Interviewer: The target is a GNAT family N-acetyltransferase from Bacillales: MMVTFKVLISEDAEELLRLQHQLDQESKFMLMEPDERQSSLNQVREMIESFASADTSILIGAEVDSHLIGFMSVRGGSVRRNRHSAYIVIGILRQYQSQGIGTGLFKELDAWARNTEIVRLELTVMTHNELAMSLYIKNGFEIEGTKRKSLLIDGQWVDEYYMSKILIKENRIENQI

The starting minibinder is: MDEEFEILFEAVKNGDKDEFLDRAERYGIDPKEAYRDFLDLFAIYWFGGFSRLPERARRLKRKYAERR

Here is the predicted structure of the unmutated complex.
Amino acid sequence: MMVTFKVLISEDAEELLRLQHQLDQESKFMLMEPDERQSSLNQVREMIESFASADTSILIGAEVDSHLIGFMSVRGGSVRRNRHSAYIVIGILRQYQSQGIGTGLFKELDAWARNTEIVRLELTVMTHNELAMSLYIKNGFEIEGTKRKSLLIDGQWVDEYYMSKILIKENRIENQI
Amino acid sequence: MDEEFEILFEAVKNGDKDEFLDRAERYGIDPKEAYRDFLDLFAIYWFGGFSRLPERARRLKRKYAERR
């Protein structure tokens, strides 16, 4: 099995919509129930294009046999004081989990982020999502706090963790002062 | 969050660009600026980033209220 990674463009909108609908159906850790996402293809195209228009945002896809099987959404802050922070969302189809794809997405993120001003990555994760927690800890994330009773799922309150990773930047610019 | 901002964020959830821009115009927001705000909120919502949407919504409400 050969996995490739790519930056998504508007032509990927149909595949992205299909992937997200499938994730909604199979994952108890996605926030939307299966019928909550009712987006047109054109809405998805415009949304994808919005990632390319910002220096601190990127949308990365993972493909097998030319079909999207996972994604990573990275969205940087919208003002000068928080442009250095980016929030991430990751989704991988169950069939393809635990095969190094999540680590591959983080590798692509790290390569891209070296050429940006981003120094902080952040996310939230349900406290009992052991696979996601393992992936994030392996990739250098640390827990910063607990978001208590943030979700109601199947009549049960669920806590989330706030997690973050601080990126180390190499300074190659001299005589800039 | 007052009723007008509830309608604004319902437009985001439905992907209703035209309704969002119409409501933003009532606050004197330039159409290009309103469009960028809409796409930002829509992307956050679409990828299931609900934990970030209330924060972004509060900042937008403050921004729009100050523009009148």

Designer: All structures and binding outcomes here are computed, not measured.

Interviewer: Would you keep a binder with glutamate in place of Trp46 and isoleucine in place of Arg56?

Designer: Drop it; predicted binding suffers. Trp46, on the binder's third helix, lies against the target's Leu16, Leu17, Gln20, Arg37, Val44 and Met47. Glutamate forms a salt bridge with Arg37 but gives up most of that packing, probably a poor trade on a largely hydrophobic patch. Isoleucine also loses Arg56's hydrogen bond to the backbone of target Gly76.

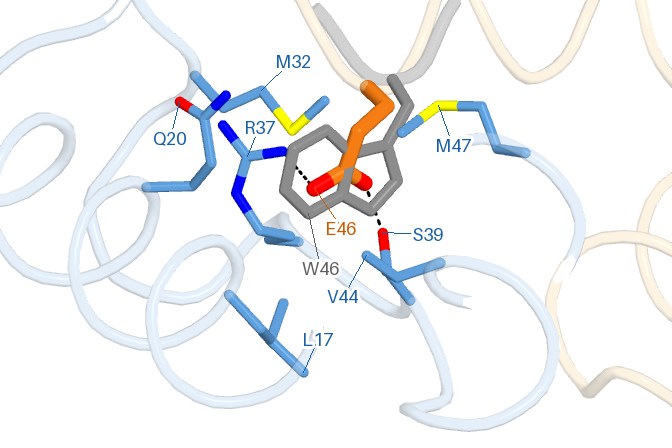
Glutamate in place of Trp46 near target Arg37 and Met47, with the old side chain gray, the new orange and target residues blue. Here and below, any dashes link polar atoms that lie close in one sampled model; the text follows the consensus of the predictions, so the two can differ.

Interviewer: Do serine in place of Phe47 and methionine in place of Arg56 gain affinity?

Designer: No, predicted affinity falls sharply, and no reliable complex emerges. Binder Phe47 sits among the target's Met47, Phe51, Leu59, Phe71, Ser73 and Val89. Small, polar serine would presumably leave that pocket empty, though the second replacement may contribute.

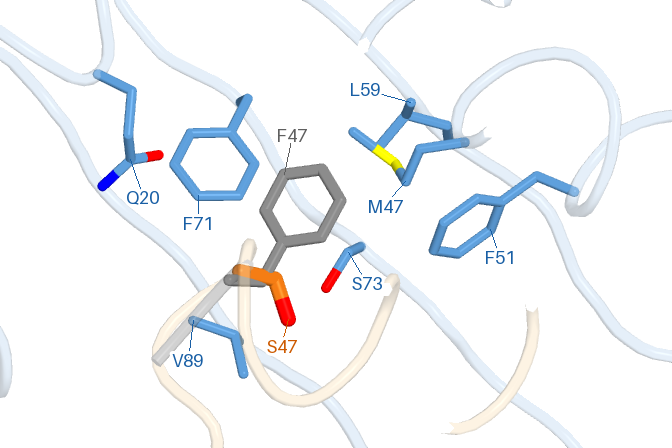
Serine in place of Phe47, with target Phe51, Leu59 and Phe71.

Interviewer: Do phenylalanine in place of Leu39 and tyrosine in place of Arg52 impair binding?

Designer: No, predicted binding stays about level, so neither is adopted. Phenylalanine keeps leucine's contacts with target Glu46 and Ser50 and adds Met47. Tyrosine, on the fourth helix, still rests on target Tyr87 but exchanges a salt bridge with Glu122 for a hydrogen bond to Leu123's backbone. Gains and losses may cancel.

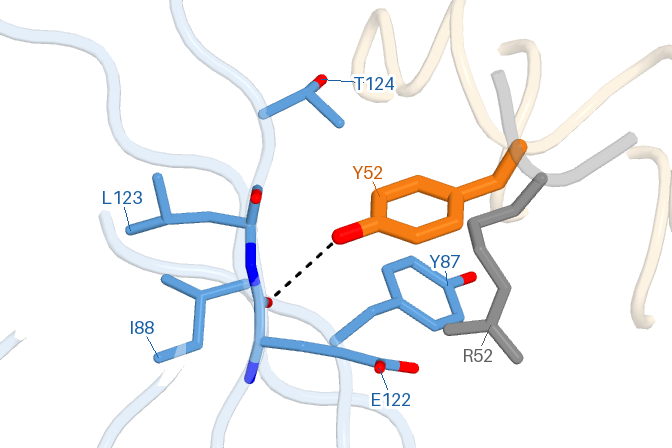
Tyrosine in place of Arg52, with target Tyr87, Glu122 and Leu123.

Interviewer: Do valine in place of Trp46, histidine in place of Phe47 and aspartate in place of Ser51 hurt binding?

Designer: Yes, badly in the prediction, which finds no convincing arrangement. Both large hydrophobic rings give way to smaller or more polar groups, the likely cause. Ser51's hydrogen bond to target Thr124 is also at stake.

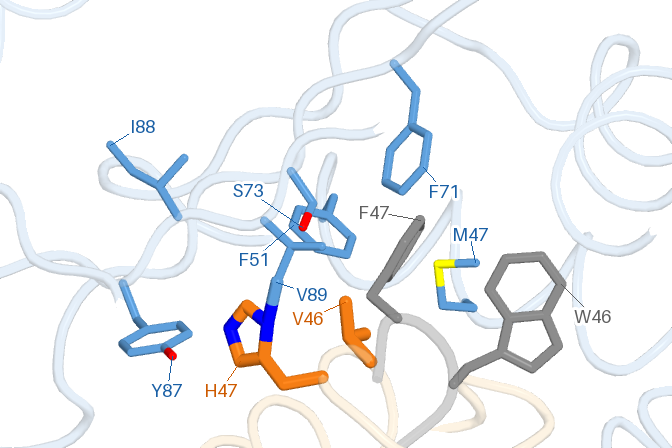
Histidine in place of Phe47 and valine in place of Trp46, with target Met47, Phe51 and Phe71.

Interviewer: Could serine in place of Asp40, tyrosine in place of Phe47 and leucine in place of Arg52 tighten the hold?

Designer: No, the predicted hold is far looser, with no dependable placement. Asp40 and Arg52 supplied salt bridges to target Arg75 and Glu122, and tyrosine would bring a hydroxyl into a mostly nonpolar pocket. Any of these could be responsible.

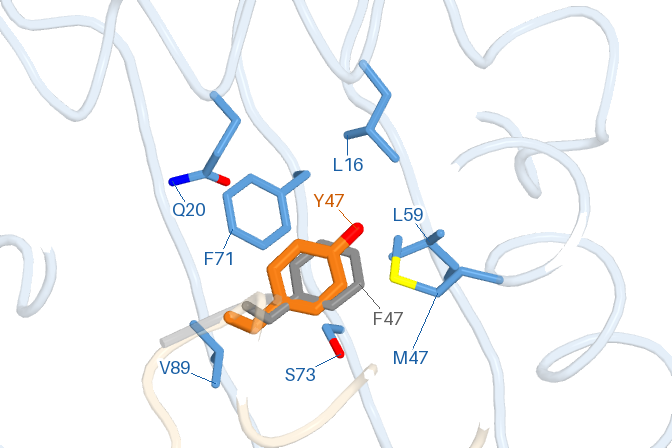
Tyrosine in place of Phe47, with target Leu59, Phe71 and Val89.

Interviewer: Would you keep serine in place of Leu39, tyrosine in place of Ala43 and tyrosine in place of Phe50?

Designer: Drop them; modelled binding weakens. Serine loses leucine's packing on target Glu46 and Ser50. Tyr43 adds Ser50 to alanine's contacts with target Met47, Phe51 and Arg75, and Tyr50 settles on target Leu31. Yet binder Phe42 leaves target Met47, so the added bulk may disturb the helix's seating.

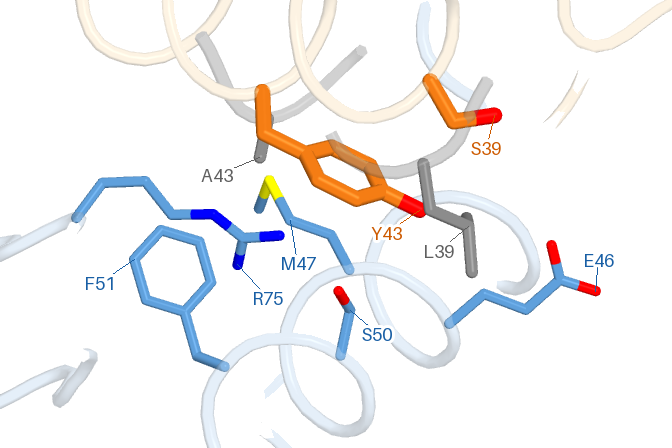
Tyrosine in place of Ala43 and serine in place of Leu39, with target Glu46, Ser50 and Phe51.

Interviewer: Do isoleucine in place of Leu39, serine in place of Tyr45 and leucine in place of Arg56 raise affinity?

Designer: No, they reduce computed affinity. Isoleucine only grazes target Glu46, Met47 and Ser50, serine hardly reaches the target's Met32 where tyrosine rested, and leucine cannot hydrogen-bond to target Gly76 as arginine did. The losses may add up.

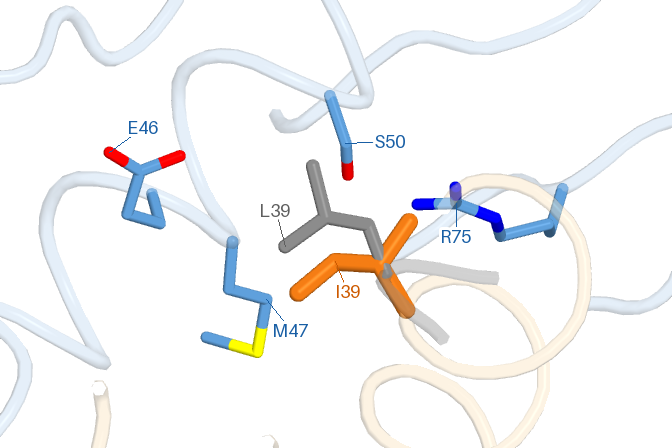
Isoleucine in place of Leu39, with target Glu46, Met47 and Ser50.

Interviewer: Do lysine in place of Gly15 and isoleucine in place of Asp40 impair binding?

Designer: Yes, severely in the model, which cannot place the binder with confidence. Gly15, in a loop, made a backbone hydrogen bond to target Gln43, and lysine may not suit that turn. Isoleucine also removes the negative charge paired with target Arg75.

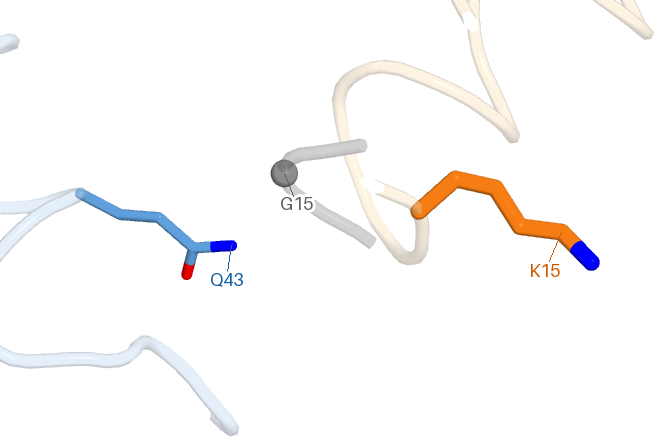
Lysine in place of Gly15, laid onto the earlier design's pose, with target Gln43.

Interviewer: Do alanine in place of Lys17, phenylalanine in place of Tyr45 and leucine in place of Phe47 hurt?

Designer: Yes, predicted binding is weaker. Leucine still meets target Met47, Phe51 and Phe71 but misses Leu59, Ser73 and Val89, suggesting that the pocket needs size as well as hydrophobicity. Alanine also forfeits a salt bridge with target Glu46, and Phe45 only brushes target Met32.

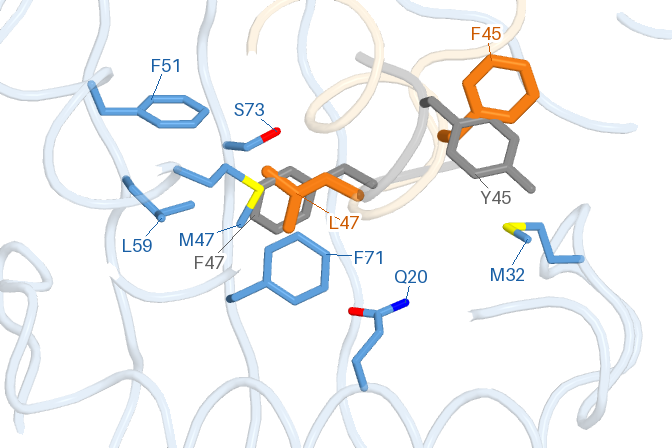
Leucine in place of Phe47 and phenylalanine in place of Tyr45, with target Met32, Phe51 and Phe71.

Interviewer: Could isoleucine in place of Leu39 and threonine in place of Phe50 give a tighter hold?

Designer: Yes, the predicted hold is tighter, making this the best design so far. Isoleucine now packs on target Met47 as well as Glu46 and Ser50, while threonine gives up only a glancing contact with target Leu31. Ile39 also appeared in a weaker variant, so its value may depend on the accompanying replacements.

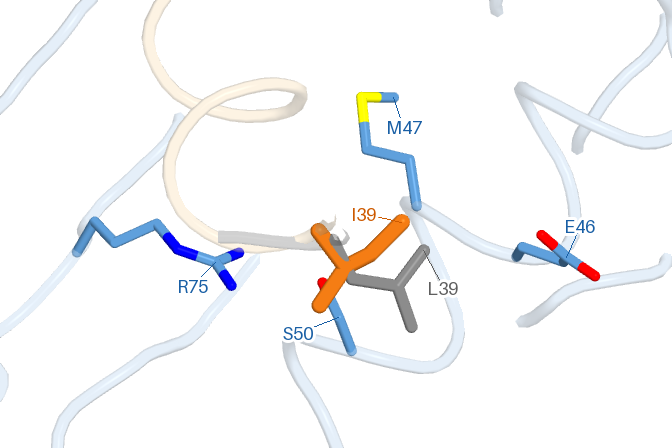
Isoleucine in place of Leu39, beside target Glu46, Met47 and Ser50.

Interviewer: On that background, would you keep tyrosine in place of Val12, glutamate in place of Lys32 and phenylalanine in place of Trp46?

Designer: Keep them; predicted binding improves, and this becomes the best design so far. Tyr12, on the first helix, packs on target Gln43 and makes a backbone hydrogen bond to it, where valine had no lasting contact. Phe46 retains the hydrophobic patch, trading bonds to target Arg37 and Ser39 for a backbone bond to Gln20. Position 32 stays clear of the target. Binder Gly15 and Lys17 lose their bonds, while Phe42 gains target Val44. No single replacement can take the credit.

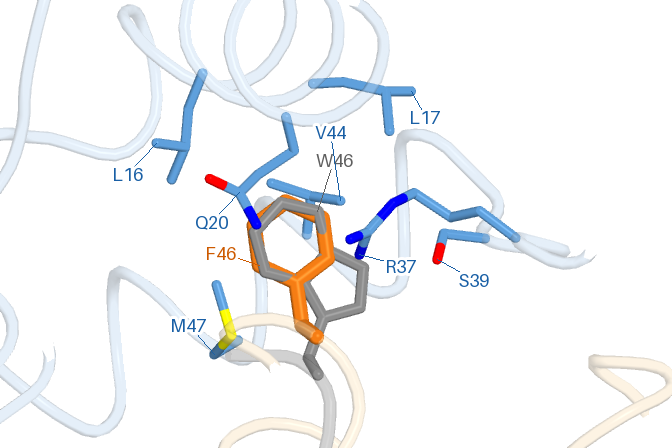
Phenylalanine in place of Trp46, with target Leu16, Leu17, Gln20 and Val44.

Interviewer: Do asparagine in place of Asp40 and phenylalanine in place of Ile44 gain affinity?

Designer: No, computed affinity drops. Asparagine turns the salt bridge with target Arg75 into a hydrogen bond. Phenylalanine reaches target Arg75 and Tyr87, which isoleucine did not, but binder Ala43 loses Arg75. The missing charge may outweigh the new packing.

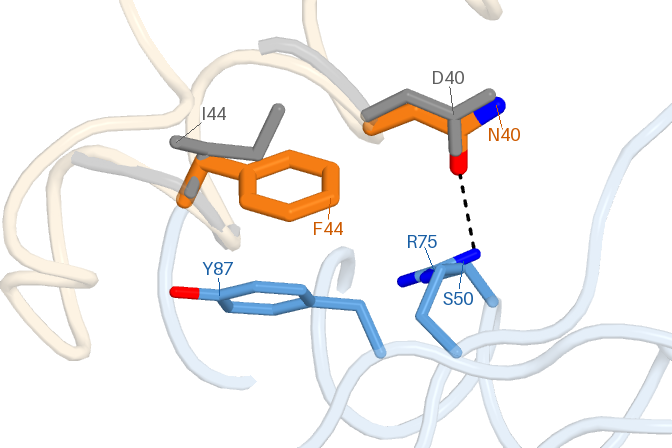
Asparagine in place of Asp40 and phenylalanine in place of Ile44, with target Arg75 and Tyr87.

Interviewer: Do methionine in place of Ala43 and phenylalanine in place of Ile44 impair binding?

Designer: Yes, the predicted loss is large. Methionine touches the same target residues as alanine, Phe44 scarcely meets target Tyr87, and binder Phe46 loses its bond to target Gln20. Crowding is possible, but the contacts don't explain so steep a fall.

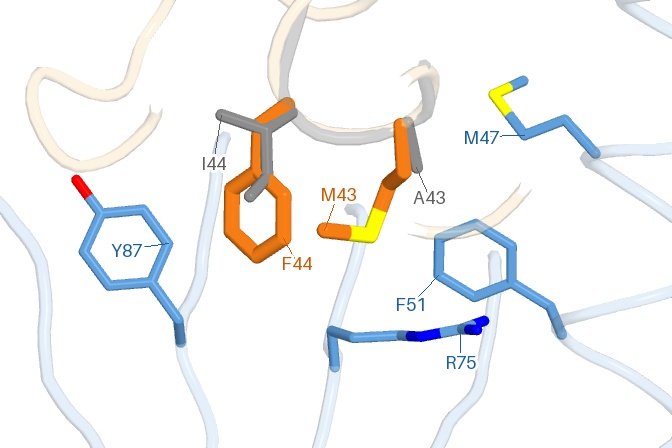
Methionine in place of Ala43 and phenylalanine in place of Ile44, with target Phe51, Arg75 and Tyr87.

Interviewer: Do valine in place of Phe42, isoleucine in place of Ala43 and threonine in place of Phe47 hurt?

Designer: Yes, greatly in the model, leaving no trustworthy complex. Phe42 covered target Gln43, Val44 and Met47, and Phe47 filled the pocket. Both rings go, and three beta-branched residues could also destabilize the helix.

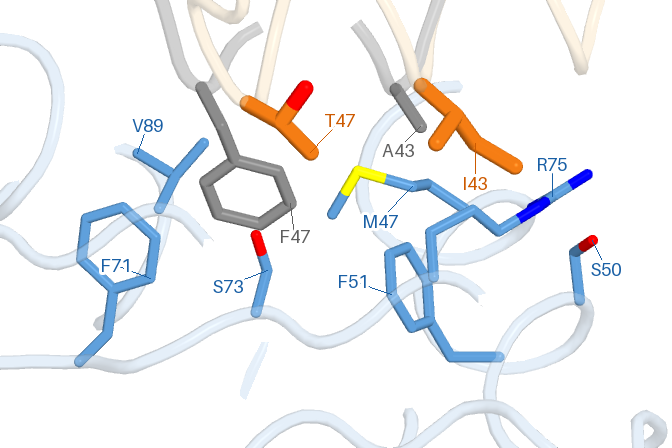
Threonine in place of Phe47 and isoleucine in place of Ala43, with target Met47, Phe51 and Phe71.

Interviewer: Could methionine in place of Ala43 and glutamate in place of Thr50 tighten the hold?

Designer: No, the predicted hold is much looser. Methionine again keeps alanine's partners, and glutamate loses only a faint touch on target Leu31. Contacts explain little, but two large losses sharing Met43 suggest there is little room there.

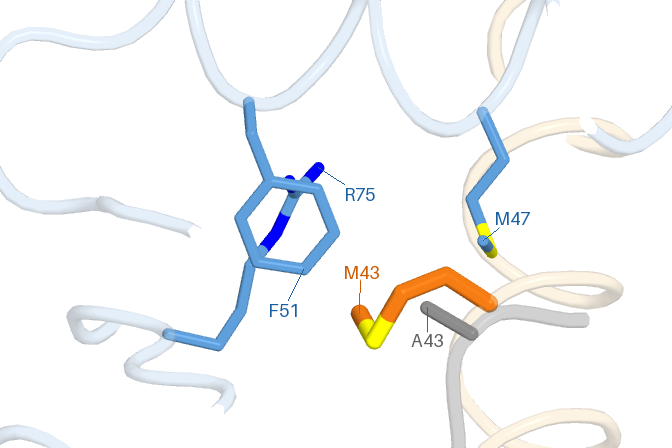
Methionine in place of Ala43, with target Met47, Phe51 and Arg75.

Interviewer: Would you keep proline in place of Lys17 and tyrosine in place of Phe46?

Designer: Drop them; predicted binding suffers heavily. Tyrosine gains target Arg37 and Ser39 but loses Leu17 and the backbone bond to Gln20, and binder Phe42 leaves target Val44. Lys17 hardly touched target Glu46 by now, but proline could distort the second helix. Either replacement might be the cause.

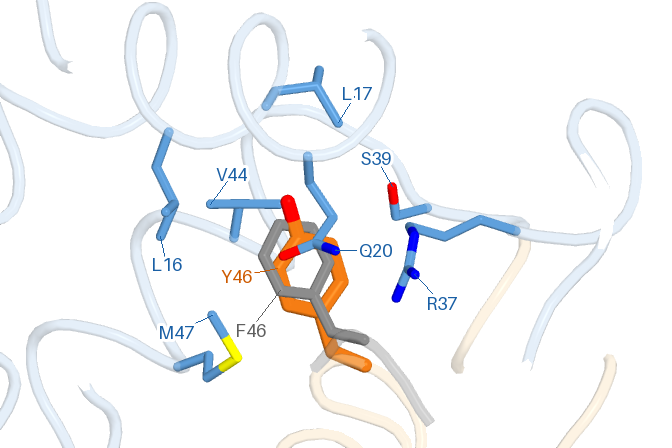
Tyrosine in place of Phe46, with target Leu17, Gln20 and Arg37.

Interviewer: Which design is best overall?

Designer: The one carrying Tyr12, Glu32, Ile39, Phe46 and Thr50, predicted to bind far better than the start, with a confidently modelled interface: MDEEFEILFEAYKNGDKDEFLDRAERYGIDPEEAYRDFIDLFAIYFFGGTSRLPERARRLKRKYAERR

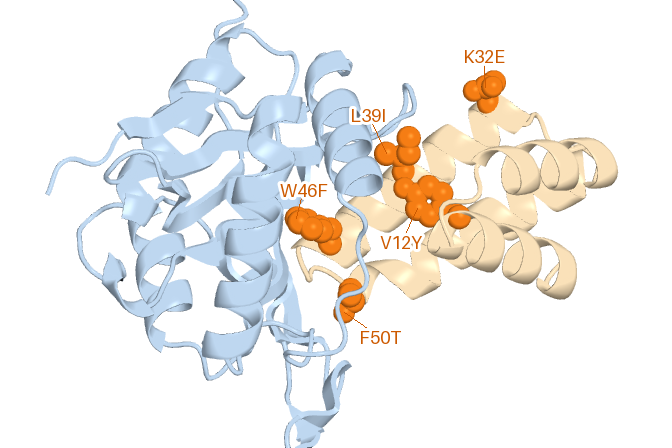
The final complex, target pale blue and binder pale orange, with side chains that differ from the start as orange spheres.

Interviewer: What does this target want from a binder?

Designer: The predictions favor a hydrophobic helix face around the target's Met47. On the binder, that means phenylalanine at 47 for the pocket, phenylalanine at 42 and 46, isoleucine at 39, a small alanine at 43, and aspartate at 40 to pair with target Arg75. Around the edge, binder Tyr12, Tyr35, Tyr45 and Arg52 meet target Gln43, Glu46, Met32 and Tyr87, respectively.

Although the replacements always came in groups, the predictions argue against smaller or more polar residues at 47, small or polar ones at 46, bulk at 43 and losing the charge at 40.